The target was a GAF domain-containing protein from Bacteroidota, represented by a sequence that may be a single domain of it. The binding site lay mainly on its helices, including the C-terminal one, and on neighbouring loops.

Target sequence: MNNSIIEPQLRNYPELISQVNALTDGETNLFANLGNIIACLKFSMNWFWVGLYKVENDELVLFMFQGPHACTRIKKGKGVCGAAWERNKSIVVEDVNQFDGHIACNSASKSEIVLPIKNDLGEVVYILDIDSDKLNDFDGEDEKELQKIVAIIEGLI

Starting design, a 93-residue minibinder: GLKDILQDLIRKAKTPDLRSALEQTYDSYVKFVETADEGASRRIFKLRQDILEGLGGPDSPLGKQFEDFMKRFRVVRREVRARAALRQAALSQ

Here is the predicted structure of the unmutated complex.
Amino acid sequence: MNNSIIEPQLRNYPELISQVNALTDGETNLFANLGNIIACLKFSMNWFWVGLYKVENDELVLFMFQGPHACTRIKKGKGVCGAAWERNKSIVVEDVNQFDGHIACNSASKSEIVLPIKNDLGEVVYILDIDSDKLNDFDGEDEKELQKIVAIIEGLI
Amino acid sequence: GLKDILQDLIRKAKTPDLRSALEQTYDSYVKFVETADEGASRRIFKLRQDILEGLGGPDSPLGKQFEDFMKRFRVVRREVRARAALRQAALSQ
Repeated sequence: MNNSIIEPQLRNYPELISQVNALTDGETNLFANLGNIIACLKFSMNWFWVGLYKVENDELVLFMFQGPHACTRIKKGKGVCGAAWERNKSIVVEDVNQFDGHIACNSASKSEIVLPIKNDLGEVVYILDIDSDKLNDFDGEDEKELQKIVAIIEGLI
Repeated sequence: GLKDILQDLIRKAKTPDLRSALEQTYDSYVKFVETADEGASRRIFKLRQDILEGLGGPDSPLGKQFEDFMKRFRVVRREVRARAALRQAALSQ
């Protein structure tokens, strides 16, 4: 009997990065760029949900997204997004039901990757949140490549 | 200064691709400081992760050196932008 071998995710991140660079080149409005970046991520990778939370008044508030409706407010340290904010680190969640304190904004979500986005003072100002309806859909390669998107956004801020 | 950090990393770059990315960062840094060109600033951010990978990751000795450049560049970025904003406000009088 063959043990399950999980293939690495074979996503076309070079094409995604090229598209994001082209879309943002020459556009100076931050919110226009963020809207296009979120759409580009969603369309190119066809993830279940892609969006941003914005840090406001000591909580995360739902910002631009593509996908079904979601939680509007998340406290620091709560859920995957709140934990990423509190830890100031990206988090890869292979199974959301195994994450202590997971907030189930949508029951179809099975795995998740969350990346903080910082200003020039090192403060988290946005959280990039990507949910998949498949288990184990994200790994360290996704984290590494999505940090390139985070860097592009940080350069726009 | 910050140019010295980049020149040291350029001298230590092990591949042509890494050296080219560091040279682009150097040129972009100079352009940004001299002209406040936001495109130059954004190019530095766009190259960050490729440079870190080429230097052996953020925890490697050379990666830490580059992360120090990035941290200090963010300070310069705030200063350059603040001066540009004051110049623009003065020209609006």

Binder helix 3 faced the target's Asn21 and its stretch from Lys144 to Leu156, while helix 4 met the Asn119–Leu121 loop and the chain's end. All structures and effects on binding were computed rather than measured. Each variant was made by mutating the running best binder, initially the starting design.

## Variant 1: Arg81→Val

Arg81, on helix 4, hydrogen-bonded to the backbone of the target's Ile157. The predicted effect of Arg81→Val on binding was a large reduction. No reliable complex emerged, perhaps because the short, branched valine has little reach and suits a helix poorly.

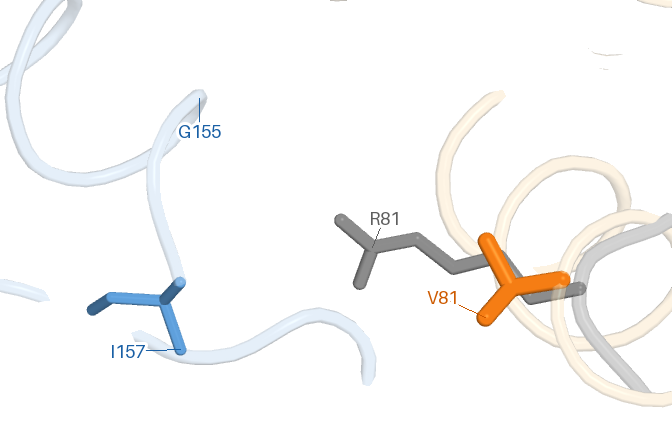
Arg81→Val near the target's Gly155 and Ile157, with the old side chain gray, the new one orange and target residues blue. Each close-up shows one of several predicted models, with close polar atoms joined by dashes; a bond that most other predictions lack is treated as absent in the text.

## Variant 2: Arg48→Met, Arg77→Glu

Arg48, on helix 3, formed a salt bridge with the target's Glu154; Arg77, on helix 4, formed one with Asp120 and hydrogen-bonded to the Gly155 backbone. The computed consequence for complex formation was a heavy loss. The binder could not be placed with confidence, plausibly because two favourable charges vanished and glutamate would repel Asp120.

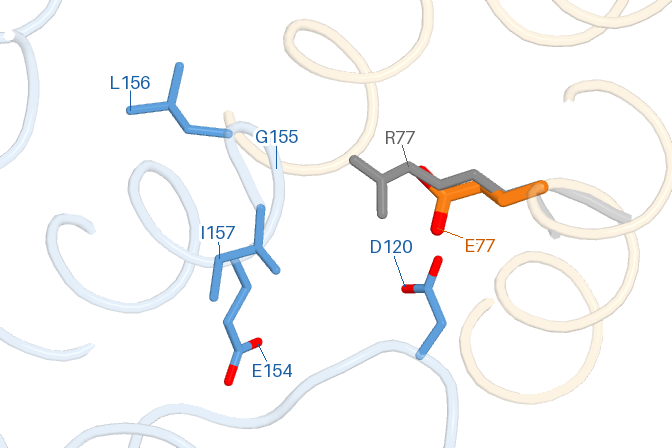
Arg77→Glu, overlaid on the earlier pose, near the target's Asp120 and Gly155.

## Variant 3: Glu53→Lys

Glu53, on helix 3, only grazed the target's Lys144. Incorporating lysine was predicted to reduce affinity sharply. The binding mode became uncertain, possibly through repulsion from the target's Lys144 and Lys148, since charges act beyond direct contact.

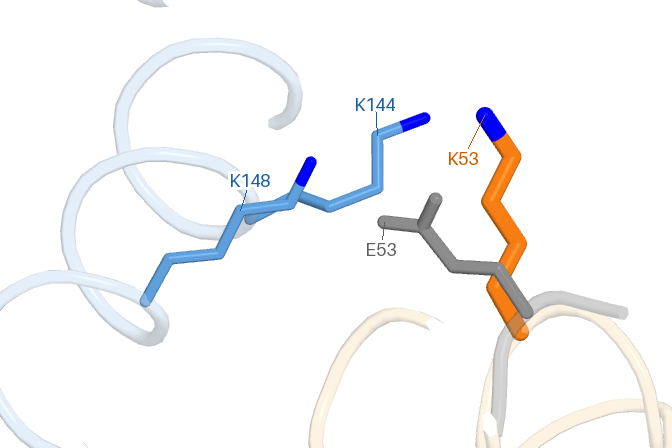
Glu53→Lys beside the target's Lys144 and Lys148.

## Variant 4: Arg77→Asn

Arg77 linked the target's Asp120 to Gly155 and was here mutated alone. Judged against the running best, predicted binding fell steeply. No dependable pose remained, suggesting that asparagine, although polar, lacked the length and charge to join the two segments.

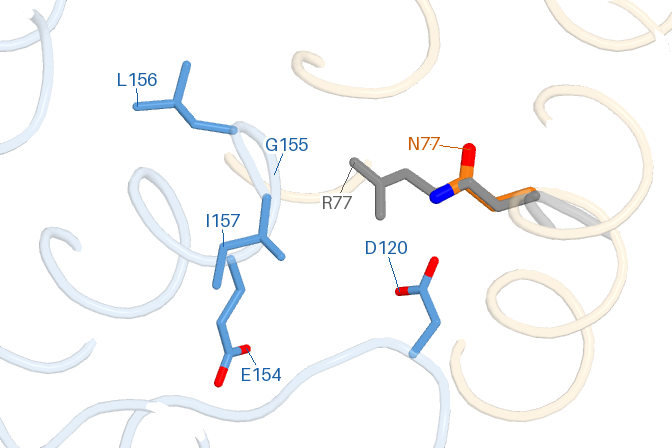
Arg77→Asn, superimposed on the earlier pose, near the target's Asp120 and Gly155.

## Variant 5: Lys46→Glu

Lys46, on helix 3, rested against the target's Asn21. Reversing its charge brought a large loss in modelled complex formation. The binder had no well-defined placement, which one contact with a neutral residue does not explain; the target's overall negative charge may have mattered.

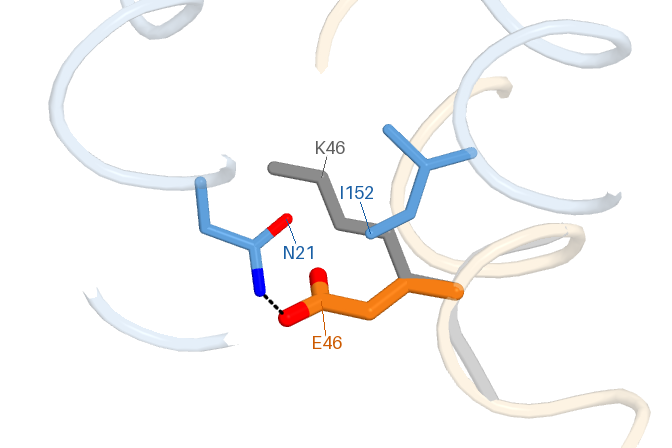
Lys46→Glu with the target's Asn21 and Ile152.

## Variant 6: Arg42→Tyr

Arg42, on helix 3, lay against the target's Gly155 and Leu156. Introducing tyrosine was predicted to lower affinity. The ring kept both contacts, added the target's Ile152 and Thr24, and hydrogen-bonded to the latter. Meanwhile, binder Arg77 gained a hydrogen bond to the Glu154 backbone but lost its packing against Asp120. That shift, or the missing positive charge, may have outweighed the additions.

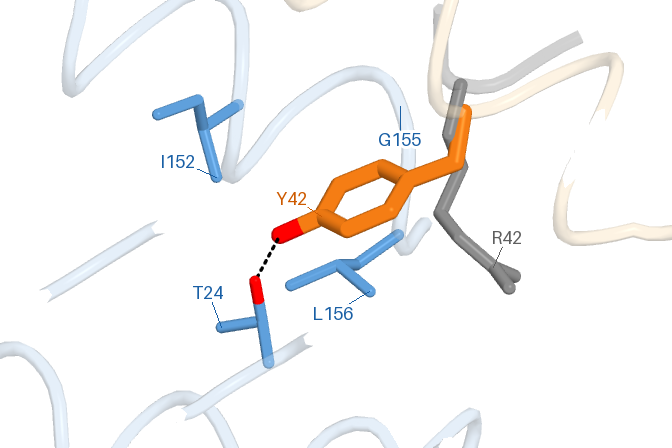
Arg42→Tyr among the target's Thr24, Ile152, Gly155 and Leu156.

## Variant 7: Gln49→Thr, Arg77→Asn

Gln49, on helix 3, lay along the target's Gln147 and Lys148, while Arg77 paired with Asp120. The pair's predicted effect on binding was a severe reduction. No credible complex formed, as with Arg77→Asn alone, so little could be learned about threonine.

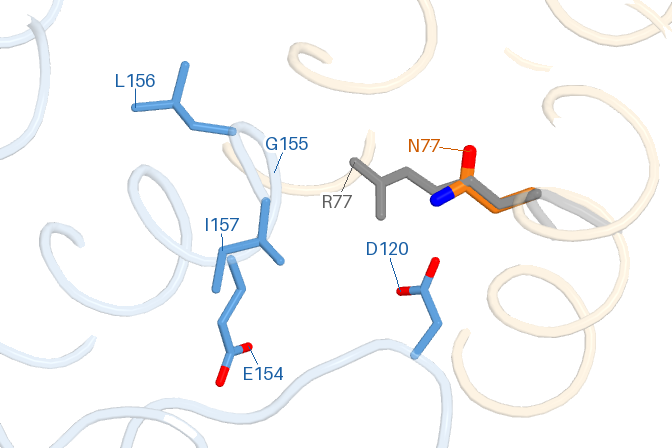
Arg77→Asn, mapped onto the earlier pose, beside the target's Asp120 and Gly155.

## Variant 8: Phe45→Gly, Arg77→Ser

Phe45, on helix 3, covered the target's Glu154 and Gly155, and Arg77 held Asp120 and Gly155. The computed consequence for association was a major loss. The pose was unresolved. Glycine removes the ring and can loosen a helix, while serine cannot form a salt bridge; either might have sufficed.

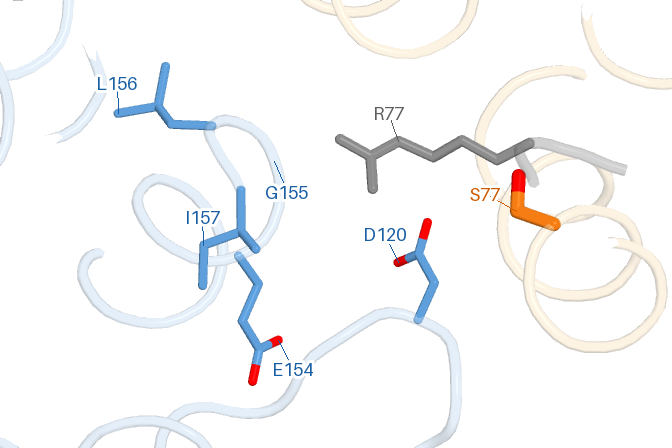
Arg77→Ser near the target's Asp120, Glu154 and Gly155.

## Variant 9: Gln49→Glu

Gln49 contacted the target's Gln147 and Lys148. Incorporating glutamate was predicted to boost affinity, and this variant became the running best. Glu49 kept both contacts, and binder Arg48 gained packing against the target's Ala151. Glutamate preserved the side chain's reach and may have benefited from the charge of Lys148, although no salt bridge appeared.

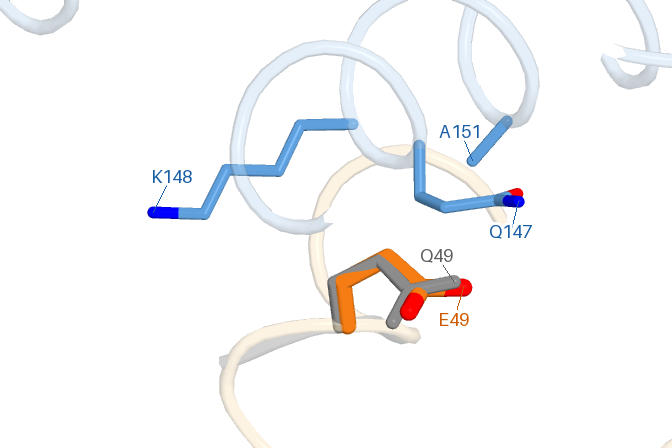
Gln49→Glu with the target's Gln147, Lys148 and Ala151.

## Variant 10: Lys46→Val, Arg77→Leu

Lys46 touched the target's Asn21, and Arg77 bridged Asp120 and Gly155. Relative to the new running best, predicted binding was greatly reduced. No trustworthy arrangement was found, probably because these hydrophobic side chains were poor matches for polar partners.

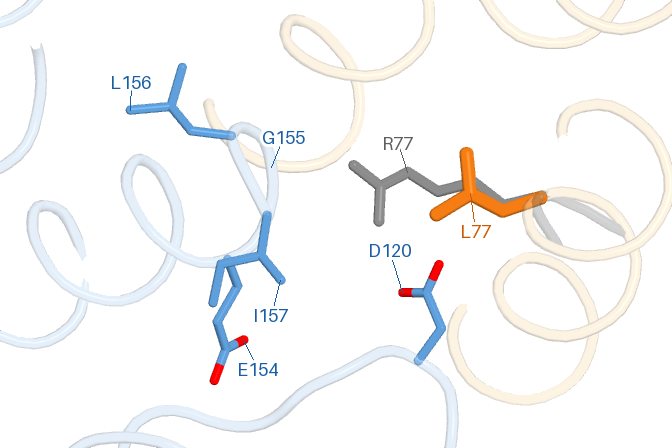
Arg77→Leu, overlaid on the earlier pose, near the target's Asp120 and Gly155.

## Variant 11: Phe45→Met, Arg77→Val

Phe45 sat over the target's Glu154 and Gly155, with Arg77 bonded to Gly155 and Asp120. Modelled complex formation suffered a large loss. The binder's position was indeterminate. Methionine is a fairly conservative substitute, making the removal of Arg77 the likelier cause, though the two were not separated.

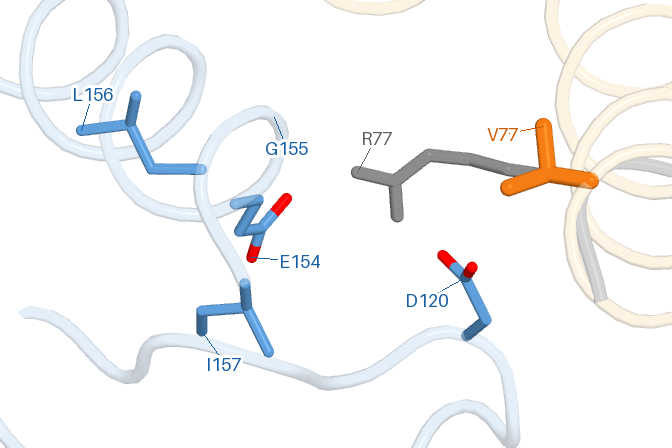
Arg77→Val, superimposed on the earlier pose, beside the target's Asp120 and Gly155.

## Variant 12: Arg74→His, Arg77→Trp

Arg74, on helix 4, formed salt bridges with the target's Asp120 and Glu154 and hydrogen-bonded to the Asn119 backbone; Arg77 shared Asp120. Incorporating both rings was expected to weaken affinity drastically. No convincing pose survived, presumably because largely uncharged aromatics could not sustain this ionic network.

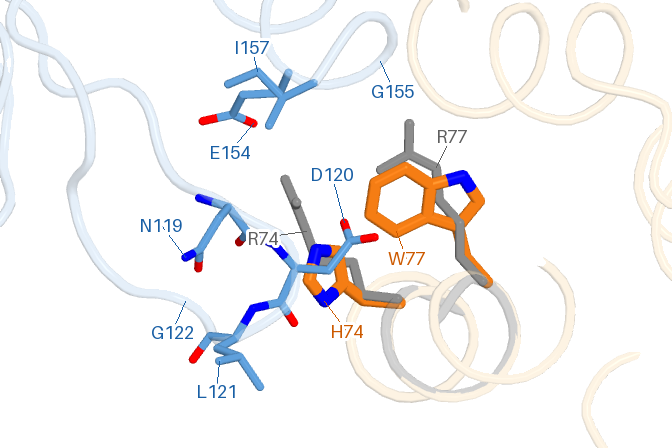
Arg74→His and Arg77→Trp, mapped onto the earlier pose, near the target's Asn119, Asp120 and Glu154.

## Variant 13: Arg77→Tyr, Arg78→Asn

Arg77 paired with the target's Asp120, while neighbouring Arg78 hydrogen-bonded to that residue's backbone and lay against it and Leu121. The predicted effect on binding was a steep reduction. The complex was poorly defined, suggesting that neutral hydrogen-bond donors could not replace two arginines at this acidic loop.

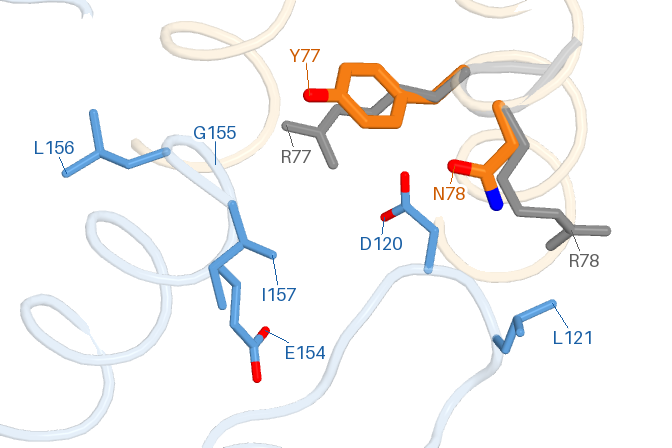
Arg77→Tyr and Arg78→Asn, overlaid on the earlier pose, near the target's Asp120 and Leu121.

## Variant 14: Lys46→Arg, Glu49→Asp

Lys46 met the target's Asn21, and Glu49 spanned Gln147 and Lys148. The computed consequence for complex formation was a loss. Arg46 added hydrogen bonds to the target's Asn21 and Thr24, whereas Asp49 retained only Lys148. The shorter reach of aspartate may have been responsible, but neither mutation was tested alone.

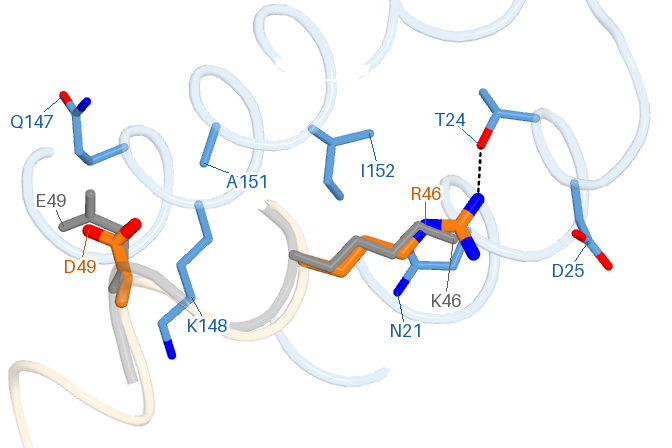
Lys46→Arg and Glu49→Asp with the target's Asn21, Thr24, Gln147 and Lys148.

## Variant 15: Arg48→Phe, Arg81→His

Arg48 touched the target's Ala151 and paired with Glu154, and Arg81 bonded to the Ile157 backbone. Incorporating both mutations left predicted affinity about the same, and the running best was retained. Phe48 made no lasting contact and His81 merely brushed Ile157, but binder Phe45 gained packing against Ala151. The two lost polar interactions thus seemed dispensable here, leaving the severity of Arg81→Val only partly explained.

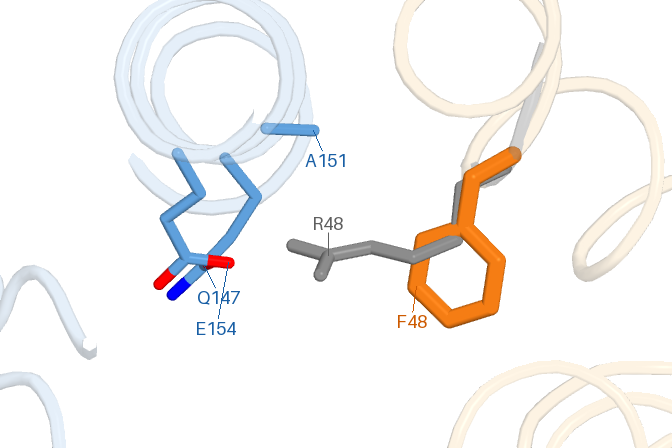
Arg48→Phe near the target's Gln147, Ala151 and Glu154.

## Variant 16: Arg43→Lys, Glu49→Met

Arg43, on helix 3, had no persistent target contact, while Glu49 lay along the target's Gln147 and Lys148. The predicted effect on binding was an improvement, and both mutations entered the running best. Lys43 likewise stayed clear of the target, Met49 kept both contacts, and binder Arg48 lost its packing against Ala151. Methionine may suit the aliphatic stems of Gln147 and Lys148, implying that reach mattered more than charge, though a contribution from Lys43 could not be excluded.

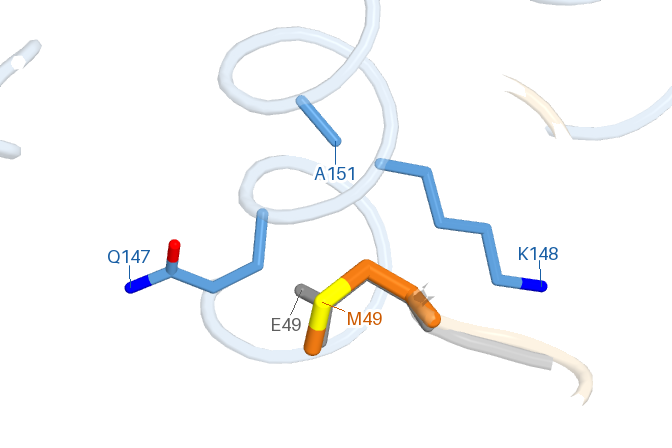
Glu49→Met with the target's Gln147, Lys148 and Ala151.

## Variant 17: Arg42→His, Arg78→Glu

In the running best, Arg42 hydrogen-bonded to the backbone of the target's Thr24 and Glu27 and touched Leu156, while Arg78 lay against Asp120 and Leu121. The modelled consequence for association was a large loss. His42 kept only Leu156, Glu78 left Leu121 and brought its negative charge close to Asp120, and binder Arg77 lost its packing there. Repulsion and the missing hydrogen bonds probably outweighed new contacts from binder Lys46, which bonded to Thr24 and the Asn21 backbone, and Met49, which reached Ala151.

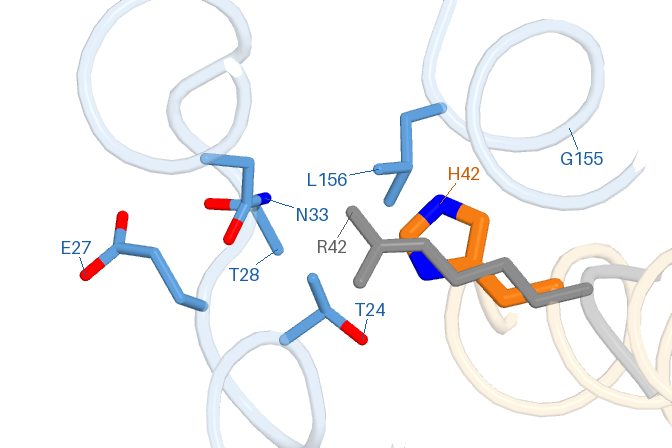
Arg42→His near the target's Thr24, Glu27 and Leu156.

## The resulting design

Variant 16 was the best overall, differing from the start by Arg43→Lys and Gln49→Met. It was predicted to bind far better than the starting design, through a confidently modelled interface in which binder Glu53 formed a salt bridge with the target's Lys144.

Final sequence: GLKDILQDLIRKAKTPDLRSALEQTYDSYVKFVETADEGASRKIFKLRMDILEGLGGPDSPLGKQFEDFMKRFRVVRREVRARAALRQAALSQ

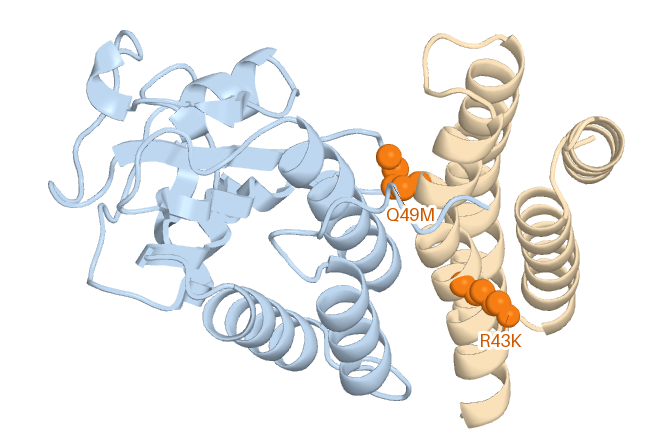
The final complex, with the target pale blue, the binder pale orange and side chains differing from the start as orange spheres.

The predictions favoured long, positively charged side chains on helix 4, facing the target's Asp120 loop. Every variant lacking Arg77 lost a reliable pose, including the single mutant. Arg74 and Arg78 shared this network, although neither was changed alone.

On helix 3, they favoured Arg42 near the target's Thr24 and Leu156, Lys46 against Asn21, and a long side chain at position 49, methionine or glutamate, across Gln147 and Lys148. Binder Glu53 and the untested Asp50 complemented the target's Lys144 and Lys148, while Phe45, never mutated alone, covered Glu154 and Gly155. Binder positions 48 and 81 tolerated phenylalanine and histidine together.

The predictions argued against acidic residues at binder position 46 or near the target's Asp120, lysine at 53, valine at 81, rings at 42 and probably short side chains at 49. Added contacts did not by themselves improve predicted binding; matching charge and reach to each part of the site appeared to matter more.